Fitting a nanobody to a bacterial HMA domain

How can a binder cover greasy side chains without stranding the polar groups beside them? This site on a bacterial HMA domain-containing protein poses that problem: its helices and loops mix leucines and valine with acidic and neutral polar residues, and burying a polar group is costly unless it finds a partner. The structures and binding effects described here all come from computation, and none has been measured.

Target sequence: MKYKVNLSGLHCKGCRNLIKLSLEEADFANVQVNPEKKTAMFETDNKPEEIKKILDKVFKDLKGYGYSNIVNDE

Starting nanobody: QVQLVESGGGLVQPGGSLRLSCAASRSISGIHEVGWYRQAPGKERESVASHGILGRTRYADSVKGRFTISRDNAKNTVYLQMNSLKPEDTAVYYCTTLNYVTLETSWGQGTQVTVSS

Predicted starting complex, target first:
């Protein structure tokens, strides 16, 4: 299933790489970060409540970055 | 770039254990991923273990359950604990780092591990 989230805290060129690689470390697939739209898209077999738990852990370690609005992006 | 120096290699009998150390030239607390690669004679370099920014560890199937990567940020050191060693583990082992922001990588000179009866 494909999902999209809004991102906050993207203030640098390398921010895309940091977020992308961190989400890939969390086992999300086909991660795409759009720094202009401030969105990330990814694929996972996890349920939305599990996705929230995973993202909360990821962004807890990424000080100054945040996410919101997890939506299924069919 | 950070400079990396491996140590702790040597000759060990099959079934033995060895701990590799990798000293970094500057603080590794800001280094996102650390890892170990190895290269056996006549073979391509392969990933052995990695430790990411979130603390996720990953291992090659051939070493899973026998090797453990860890890091000690206070000592600027990355470790590879190798247990139940097999002759197939014989290789030069390299310490590596990856910066997620810049995509810059660093590699050590390598340390030889030989597992032989």
């Amino acid at each position: 299933m494909k999902y999209k989230v809004n991102l906050s805290g993207l203030h640098c060129k390398g921010c895309r790489n940091l977020i992308k690689l961190s989400l890939e470390e969390a086992d999300f697939a086909n991660v795409q970060v759009n720094p202009e739209k401030k969105t990330a898209m990814f694929e996972t077999d996890n349920k939305p409540e599990e996705i929230k738990k995973i993202l909360d852990k990821v962004f807890k370690d990424l000080k100054g970055y945040g996410y919101s609005n997890i939506v299924n992006d069919e | 770039q950070v400079q990396l120096v491996e140590s702790g290699g040597g000759l060990v009998q099959p079934g033995g254990s060895l701990r590799l150390s990798c000293a970094a030239s500057r603080s590794i607390s800001g280094i996102h991923e650390v890892g170990w690669y190895r290269q056996a004679p006549g073979k391509e370099r392969e990933s052995v273990a990695s430790h990411g920014i979130l603390g996720r560890t990953r291992y090659a199937d051939s070493v899973k359950g026998r090797f453990t990567i860890s890091r000690d940020n206070a000592k600027n050191t990355v470790y590879l604990q190798m247990n139940s060693l097999k002759p197939e583990d014989t290789a030069v082992y390299y310490c590596t780092t990856l910066n997620y922001v810049t995509l810059e990588t660093s590699w050590g000179q390598g340390t030889q591990v030989t597992v032989s009866s």

Residues are numbered sequentially along each chain, without an antibody numbering scheme. Every mutation is in the binder. Each variant is built from and compared with the reference, the best design up to that point.

At the start, the binder's CDR2 loop meets target Glu25, Asp27, Val58 and Asp61. Its CDR3 lies against target Gly14, Asn17, Leu18 and Leu21 and also reaches Glu25, while CDR1 touches target Leu18 through His32.

What happens in CDR2 with methionine in place of both Leu54 and Arg58?

Result: a predicted loss. In the reference, Leu54 rests against target Glu25, Val58 and Asp61, and Arg58 forms a salt bridge with target Asp27. Methionine cannot supply that charge, which may matter, but the variant has no reliable pose and the mutations cannot be judged separately.

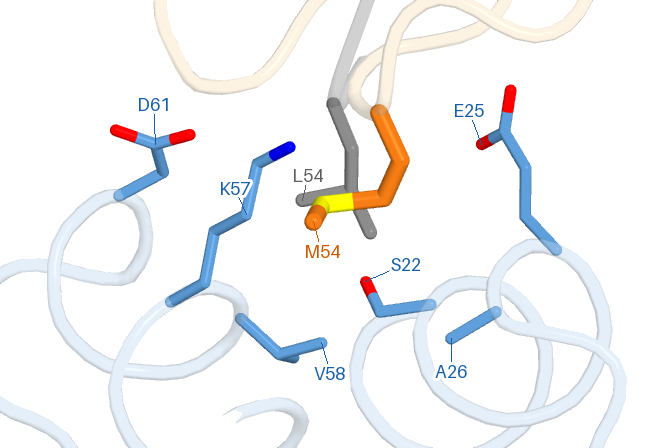
Methionine in place of Leu54 near target Glu25, Val58 and Asp61, with the old side chain gray, the new one orange and target residues blue. Dashes in these pictures mark polar contacts in a single prediction; only those that persist from model to model count as bonds in the text.

How does histidine in place of Leu103, in CDR3, compare?

Result: the variant is inferior by the score. Leu103 leans on target Asn17. A polar ring may fit there less well than a flexible hydrocarbon, though the variant's placement is too uncertain to tell.

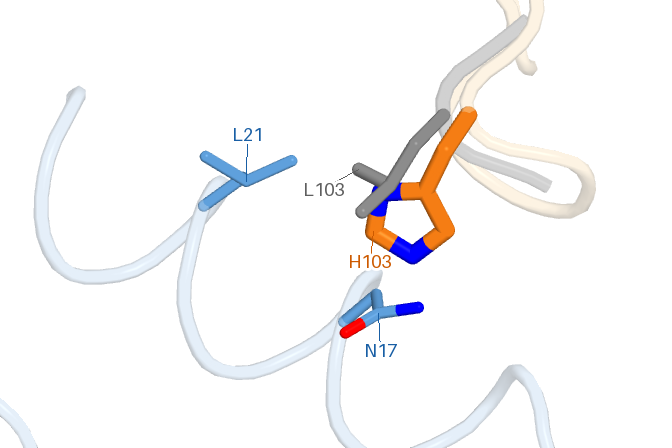
Histidine in place of Leu103, laid onto the reference pose beside target Asn17 and Leu21.

What does tryptophan in place of Gly52 do to CDR2?

Result: the predicted effect is negative. Gly52 only grazes target Glu25, and with tryptophan no dependable binding arrangement emerges. The indole may crowd a spot where glycine needs almost no room.

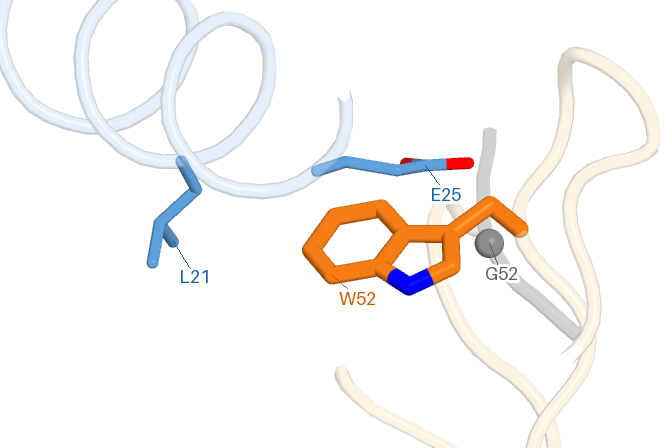
Tryptophan in place of Gly52, laid onto the reference pose near target Leu21 and Glu25.

What follows from asparagine in place of Val101, in CDR3?

Result: this is expected to be a weaker binder. Val101 covers target Gly14 and Leu18, and its backbone hydrogen-bonds to target Asn17. The new contacts are uncertain, but a polar amide is plausibly a poor match for that nonpolar patch.

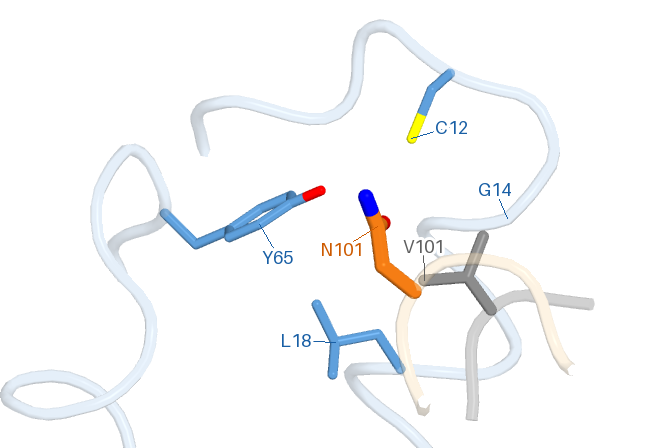
Asparagine in place of Val101, with target Cys12, Gly14, Leu18 and Tyr65.

How does arginine in place of Leu103 fare?

Result: a predicted loss. No trustworthy pose shows what replaces the leucine's contact with target Asn17. Taken with histidine, this suggests that the position prefers a nonpolar side chain even beside a polar neighbour.

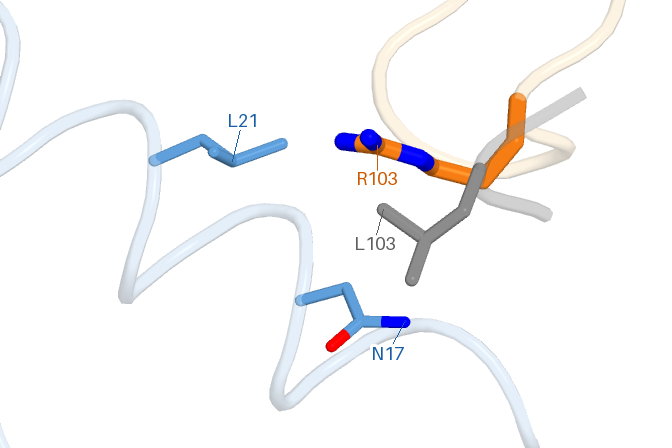
Arginine in place of Leu103, with target Asn17 and Leu21.

What is the effect of phenylalanine in place of Ile53, in CDR2?

Result: the variant is superior by the score and becomes the reference. Either residue hydrogen-bonds to target Glu25 through its backbone. The new contact comes from neighbouring Leu54, which now also touches target Ser22, so the ring may help indirectly by adjusting how the loop sits.

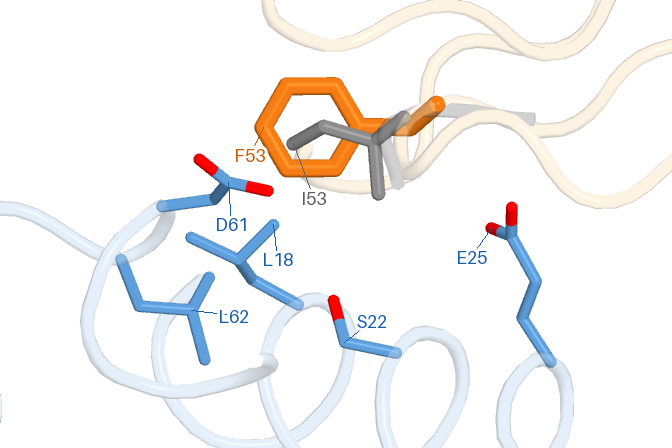
Phenylalanine in place of Ile53, with target Leu18, Ser22, Glu25, Asp61 and Leu62.

With Phe53 carried forward, what about tyrosine in place of Leu54 and valine in place of Gly55?

Result: a large predicted loss. In the reference, both backbones hydrogen-bond to target Glu25, and Leu54 nestles among target Ser22, Glu25, Val58 and Asp61. The variant cannot be placed with confidence. Tyrosine may be too long, or branched valine may distort the turn; either could be responsible.

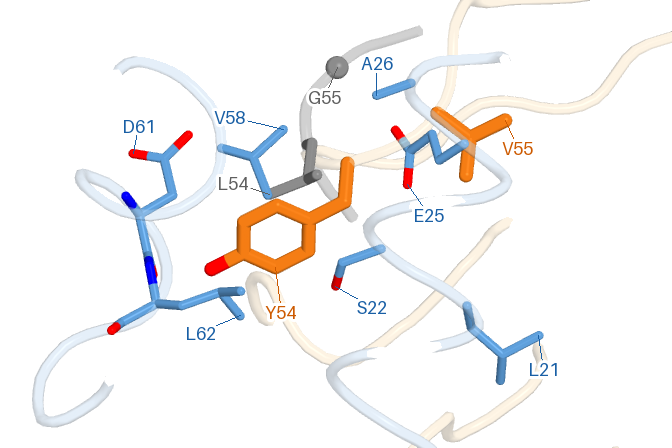
Tyrosine and valine in place of Leu54 and Gly55, laid onto the reference pose near target Ser22, Glu25, Val58 and Asp61.

How does CDR3 respond to serine in place of Tyr100 and proline in place of Val101?

Result: the predicted effect is strongly negative. Tyr100 spans target Leu18 and Leu21 and hydrogen-bonds to target Glu25, a reach that serine lacks. Proline has no backbone NH, which could cost the bond from Val101 to target Asn17. With the pose unresolved, neither mutation can be singled out.

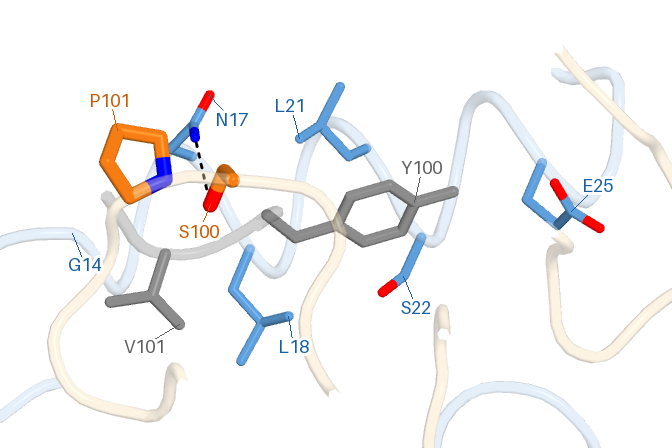
Serine and proline in place of Tyr100 and Val101, with target Gly14, Asn17, Leu18, Leu21 and Glu25.

What does leucine in place of Tyr100 do on its own?

Result: the variant is far inferior by the score. Leucine could in principle cover the target's leucines, but it cannot reproduce tyrosine's side-chain hydrogen bond to target Glu25. No settled pose is available to check that explanation.

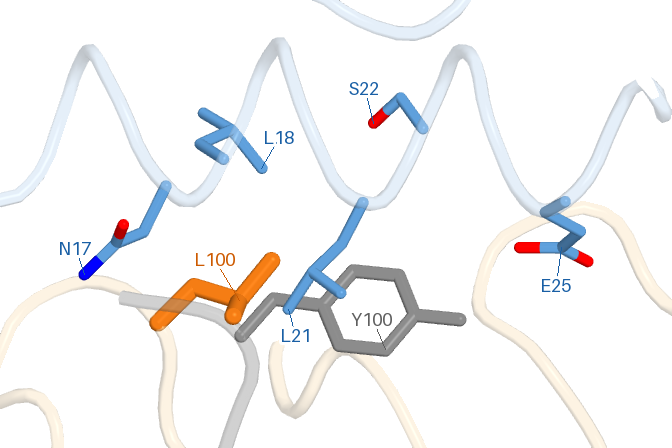
Leucine in place of Tyr100, with target Leu18, Leu21 and Glu25.

What comes of arginine in place of Gly52 together with phenylalanine in place of Leu54?

Result: a much weaker binder is expected. Both mutations add bulk where CDR2 closes around target Glu25, and the binding geometry becomes uncertain. Crowding at position 52 would agree with the tryptophan variant, although the phenylalanine may also contribute.

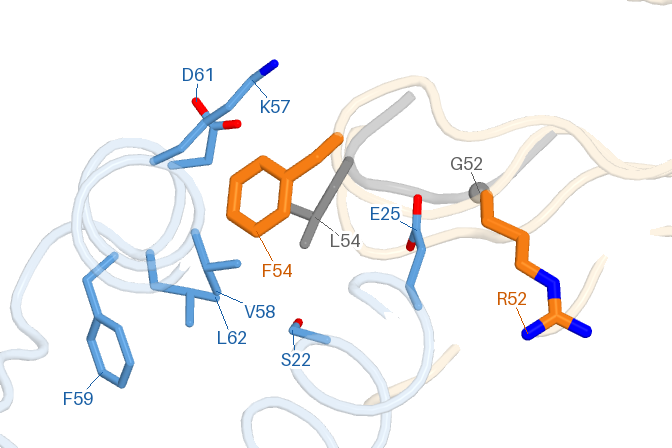
Arginine and phenylalanine in place of Gly52 and Leu54, laid onto the reference pose near target Ser22, Glu25, Val58 and Asp61.

What changes with tyrosine in place of Ile31, in CDR1?

Result: a large predicted gain, making this the new reference. Ile31 has no consistent contact with the target, whereas Tyr31 lies against target Leu18. The longer, flat side chain probably bridges a gap and buries more nonpolar surface.

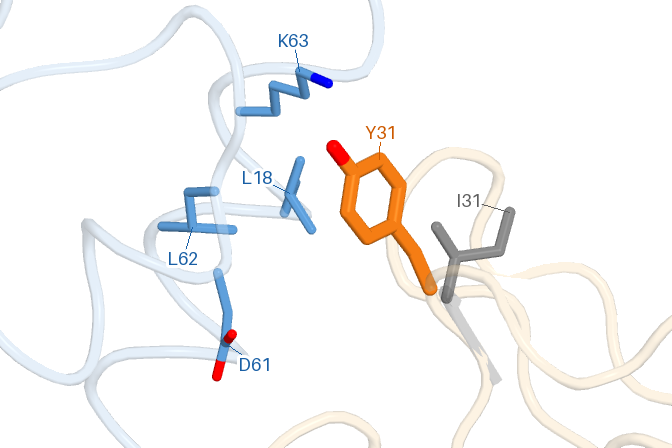
Tyrosine in place of Ile31, with target Leu18, Asp61, Leu62 and Lys63.

With Tyr31 and Phe53 present, how does leucine in place of Tyr100 compare?

Result: the predicted effect is strongly negative. Leucine still packs against target Leu18 and Leu21, but the hydrogen bond to target Glu25 disappears, as does a main-chain bond between Tyr100 and target Leu18. Nonpolar contact alone seems insufficient here.

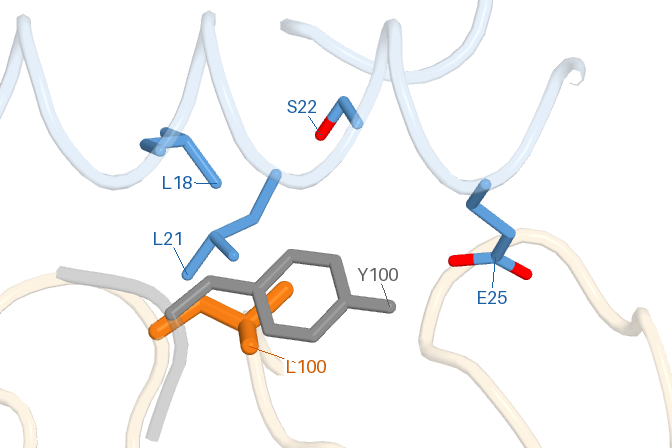
Leucine in place of Tyr100, with target Leu18, Leu21, Ser22 and Glu25.

And tryptophan in place of Tyr100?

Result: this variant is far inferior by the score, and its position on the target is unclear. Tryptophan is aromatic and can donate a hydrogen bond, but it is wider and its donor points elsewhere. It may be unable to lie on target Leu18 and Leu21 while reaching target Glu25.

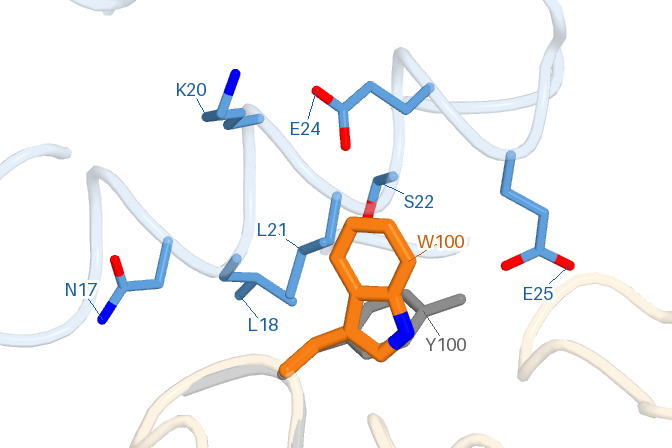
Tryptophan in place of Tyr100, laid onto the reference pose near target Leu18, Leu21 and Glu25.

What happens in CDR2 with histidine in place of Leu54 and lysine in place of Arg56?

Result: the variant is expected to be a stronger binder, and both mutations enter the reference. His54 keeps leucine's contacts, adds hydrogen bonds to target Ser22 and Asp61, and touches target Leu62. Lys56 preserves arginine's contacts with target Glu25 and its salt bridge to target Asp27. Elsewhere in the binder, Tyr31 reaches target Leu62 and Arg58 bonds to the backbone of target Glu25. A compact polar ring plausibly suits this partly polar pocket, but no variant isolates either mutation.

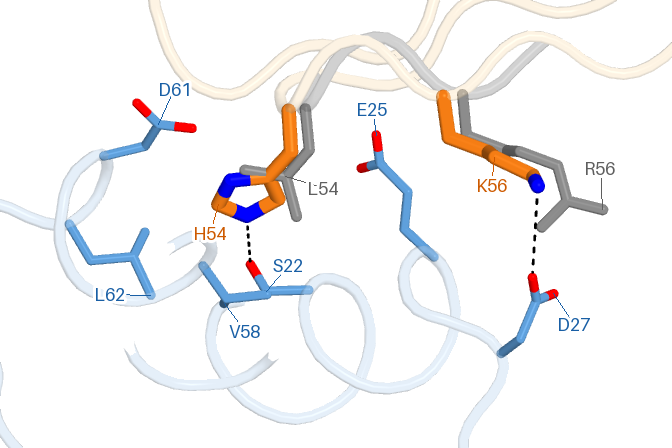
Histidine and lysine in place of Leu54 and Arg56, with target Ser22, Glu25, Asp27, Val58, Asp61 and Leu62.

On this reference, what does leucine in place of Gly52 do?

Result: a large predicted loss. Leucine packs against target Glu25 more than glycine does, but binder Arg58 loses its salt bridge to target Asp27 and its hydrogen bonds to the backbone of target Glu24 and Glu25. The added bulk apparently pushes that part of the interface apart, consistent with the other position 52 variants.

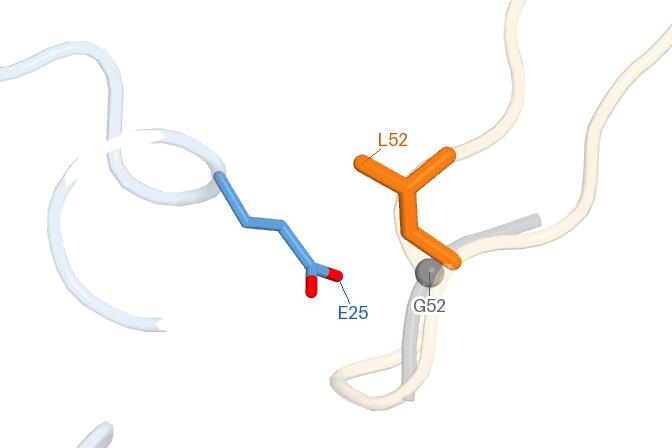
Leucine in place of Gly52, beside target Glu25.

Now that His54 and Lys56 are included, what is the effect of leucine in place of Tyr100?

Result: the variant is inferior by the score. Leucine retains both the packing on target Leu18 and Leu21 and the main-chain bond to Leu18. The hydrogen bond to target Glu25 is lost, along with the bond from binder Arg58 to the backbone of target Glu24. This again points to tyrosine's hydroxyl as valuable.

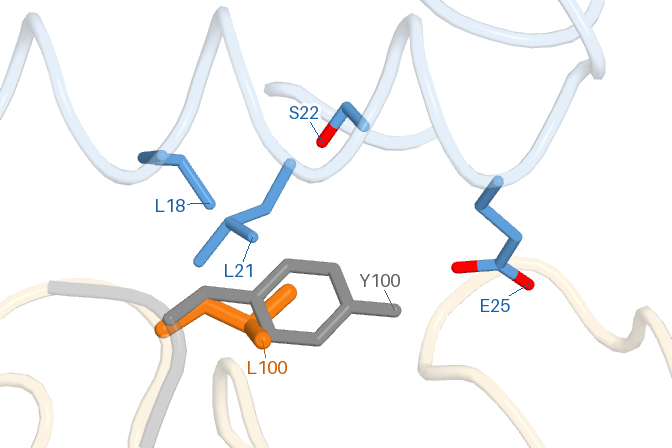
Leucine in place of Tyr100 in the His54 and Lys56 design, with target Leu18, Leu21, Ser22 and Glu25.

How does glutamine in place of Tyr100 compare?

Result: a much weaker binder is predicted, with no well-defined pose. Glutamine can donate hydrogen bonds, but it is shorter and offers no ring to target Leu18 and Leu21. The position appears to need nonpolar surface and a well-placed donor together.

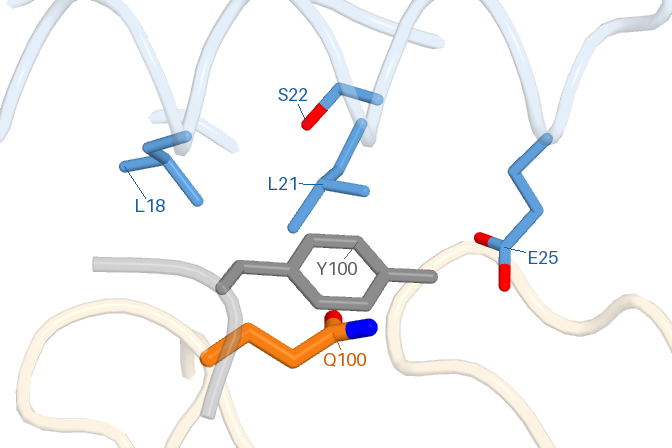
Glutamine in place of Tyr100, with target Leu18, Leu21, Ser22 and Glu25.

The best design overall carries Tyr31, Phe53, His54 and Lys56. It is far superior to the start by the score, and its interface is modelled with confidence.

Final nanobody: QVQLVESGGGLVQPGGSLRLSCAASRSISGYHEVGWYRQAPGKERESVASHGFHGKTRYADSVKGRFTISRDNAKNTVYLQMNSLKPEDTAVYYCTTLNYVTLETSWGQGTQVTVSS

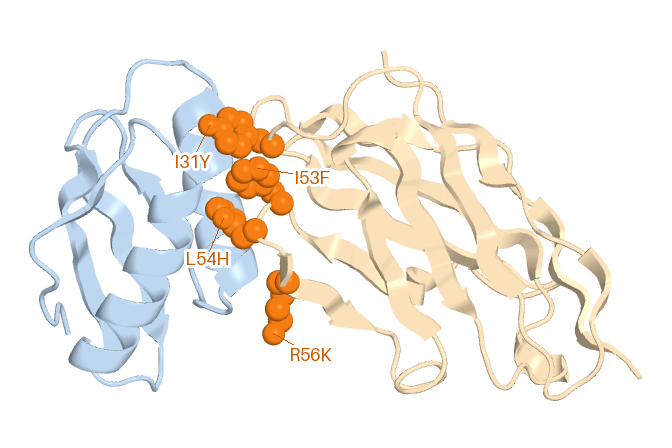
The whole final complex, with the target pale blue, the binder pale orange and the side chains that differ from the start as orange spheres.

What, then, does this target want? The predictions favor a binder that surrounds target Glu25 with hydrogen bonds, from the backbone of binder residues 53 to 56 and from Tyr100, while covering the nearby leucines. Tyrosine at 100 does both jobs, and tyrosine at 31 extends the cover over target Leu18 and Leu62. Phenylalanine suits 53, where it rests on target Asp61 in the final model. Histidine at 54, tested only with Lys56, partners target Ser22 and Asp61, while positive charges at 56 and 58 face target Asp27. Nonpolar Val101 and Leu103 complete the contact around target Gly14, Asn17 and Leu18.

The predictions disfavor bulk at binder position 52, polar substitutes at 101 or 103, and every tested replacement for Tyr100. Larger rings at 54 and the loss of Gly55 or Arg58 also call for caution, though these appear only in paired mutations.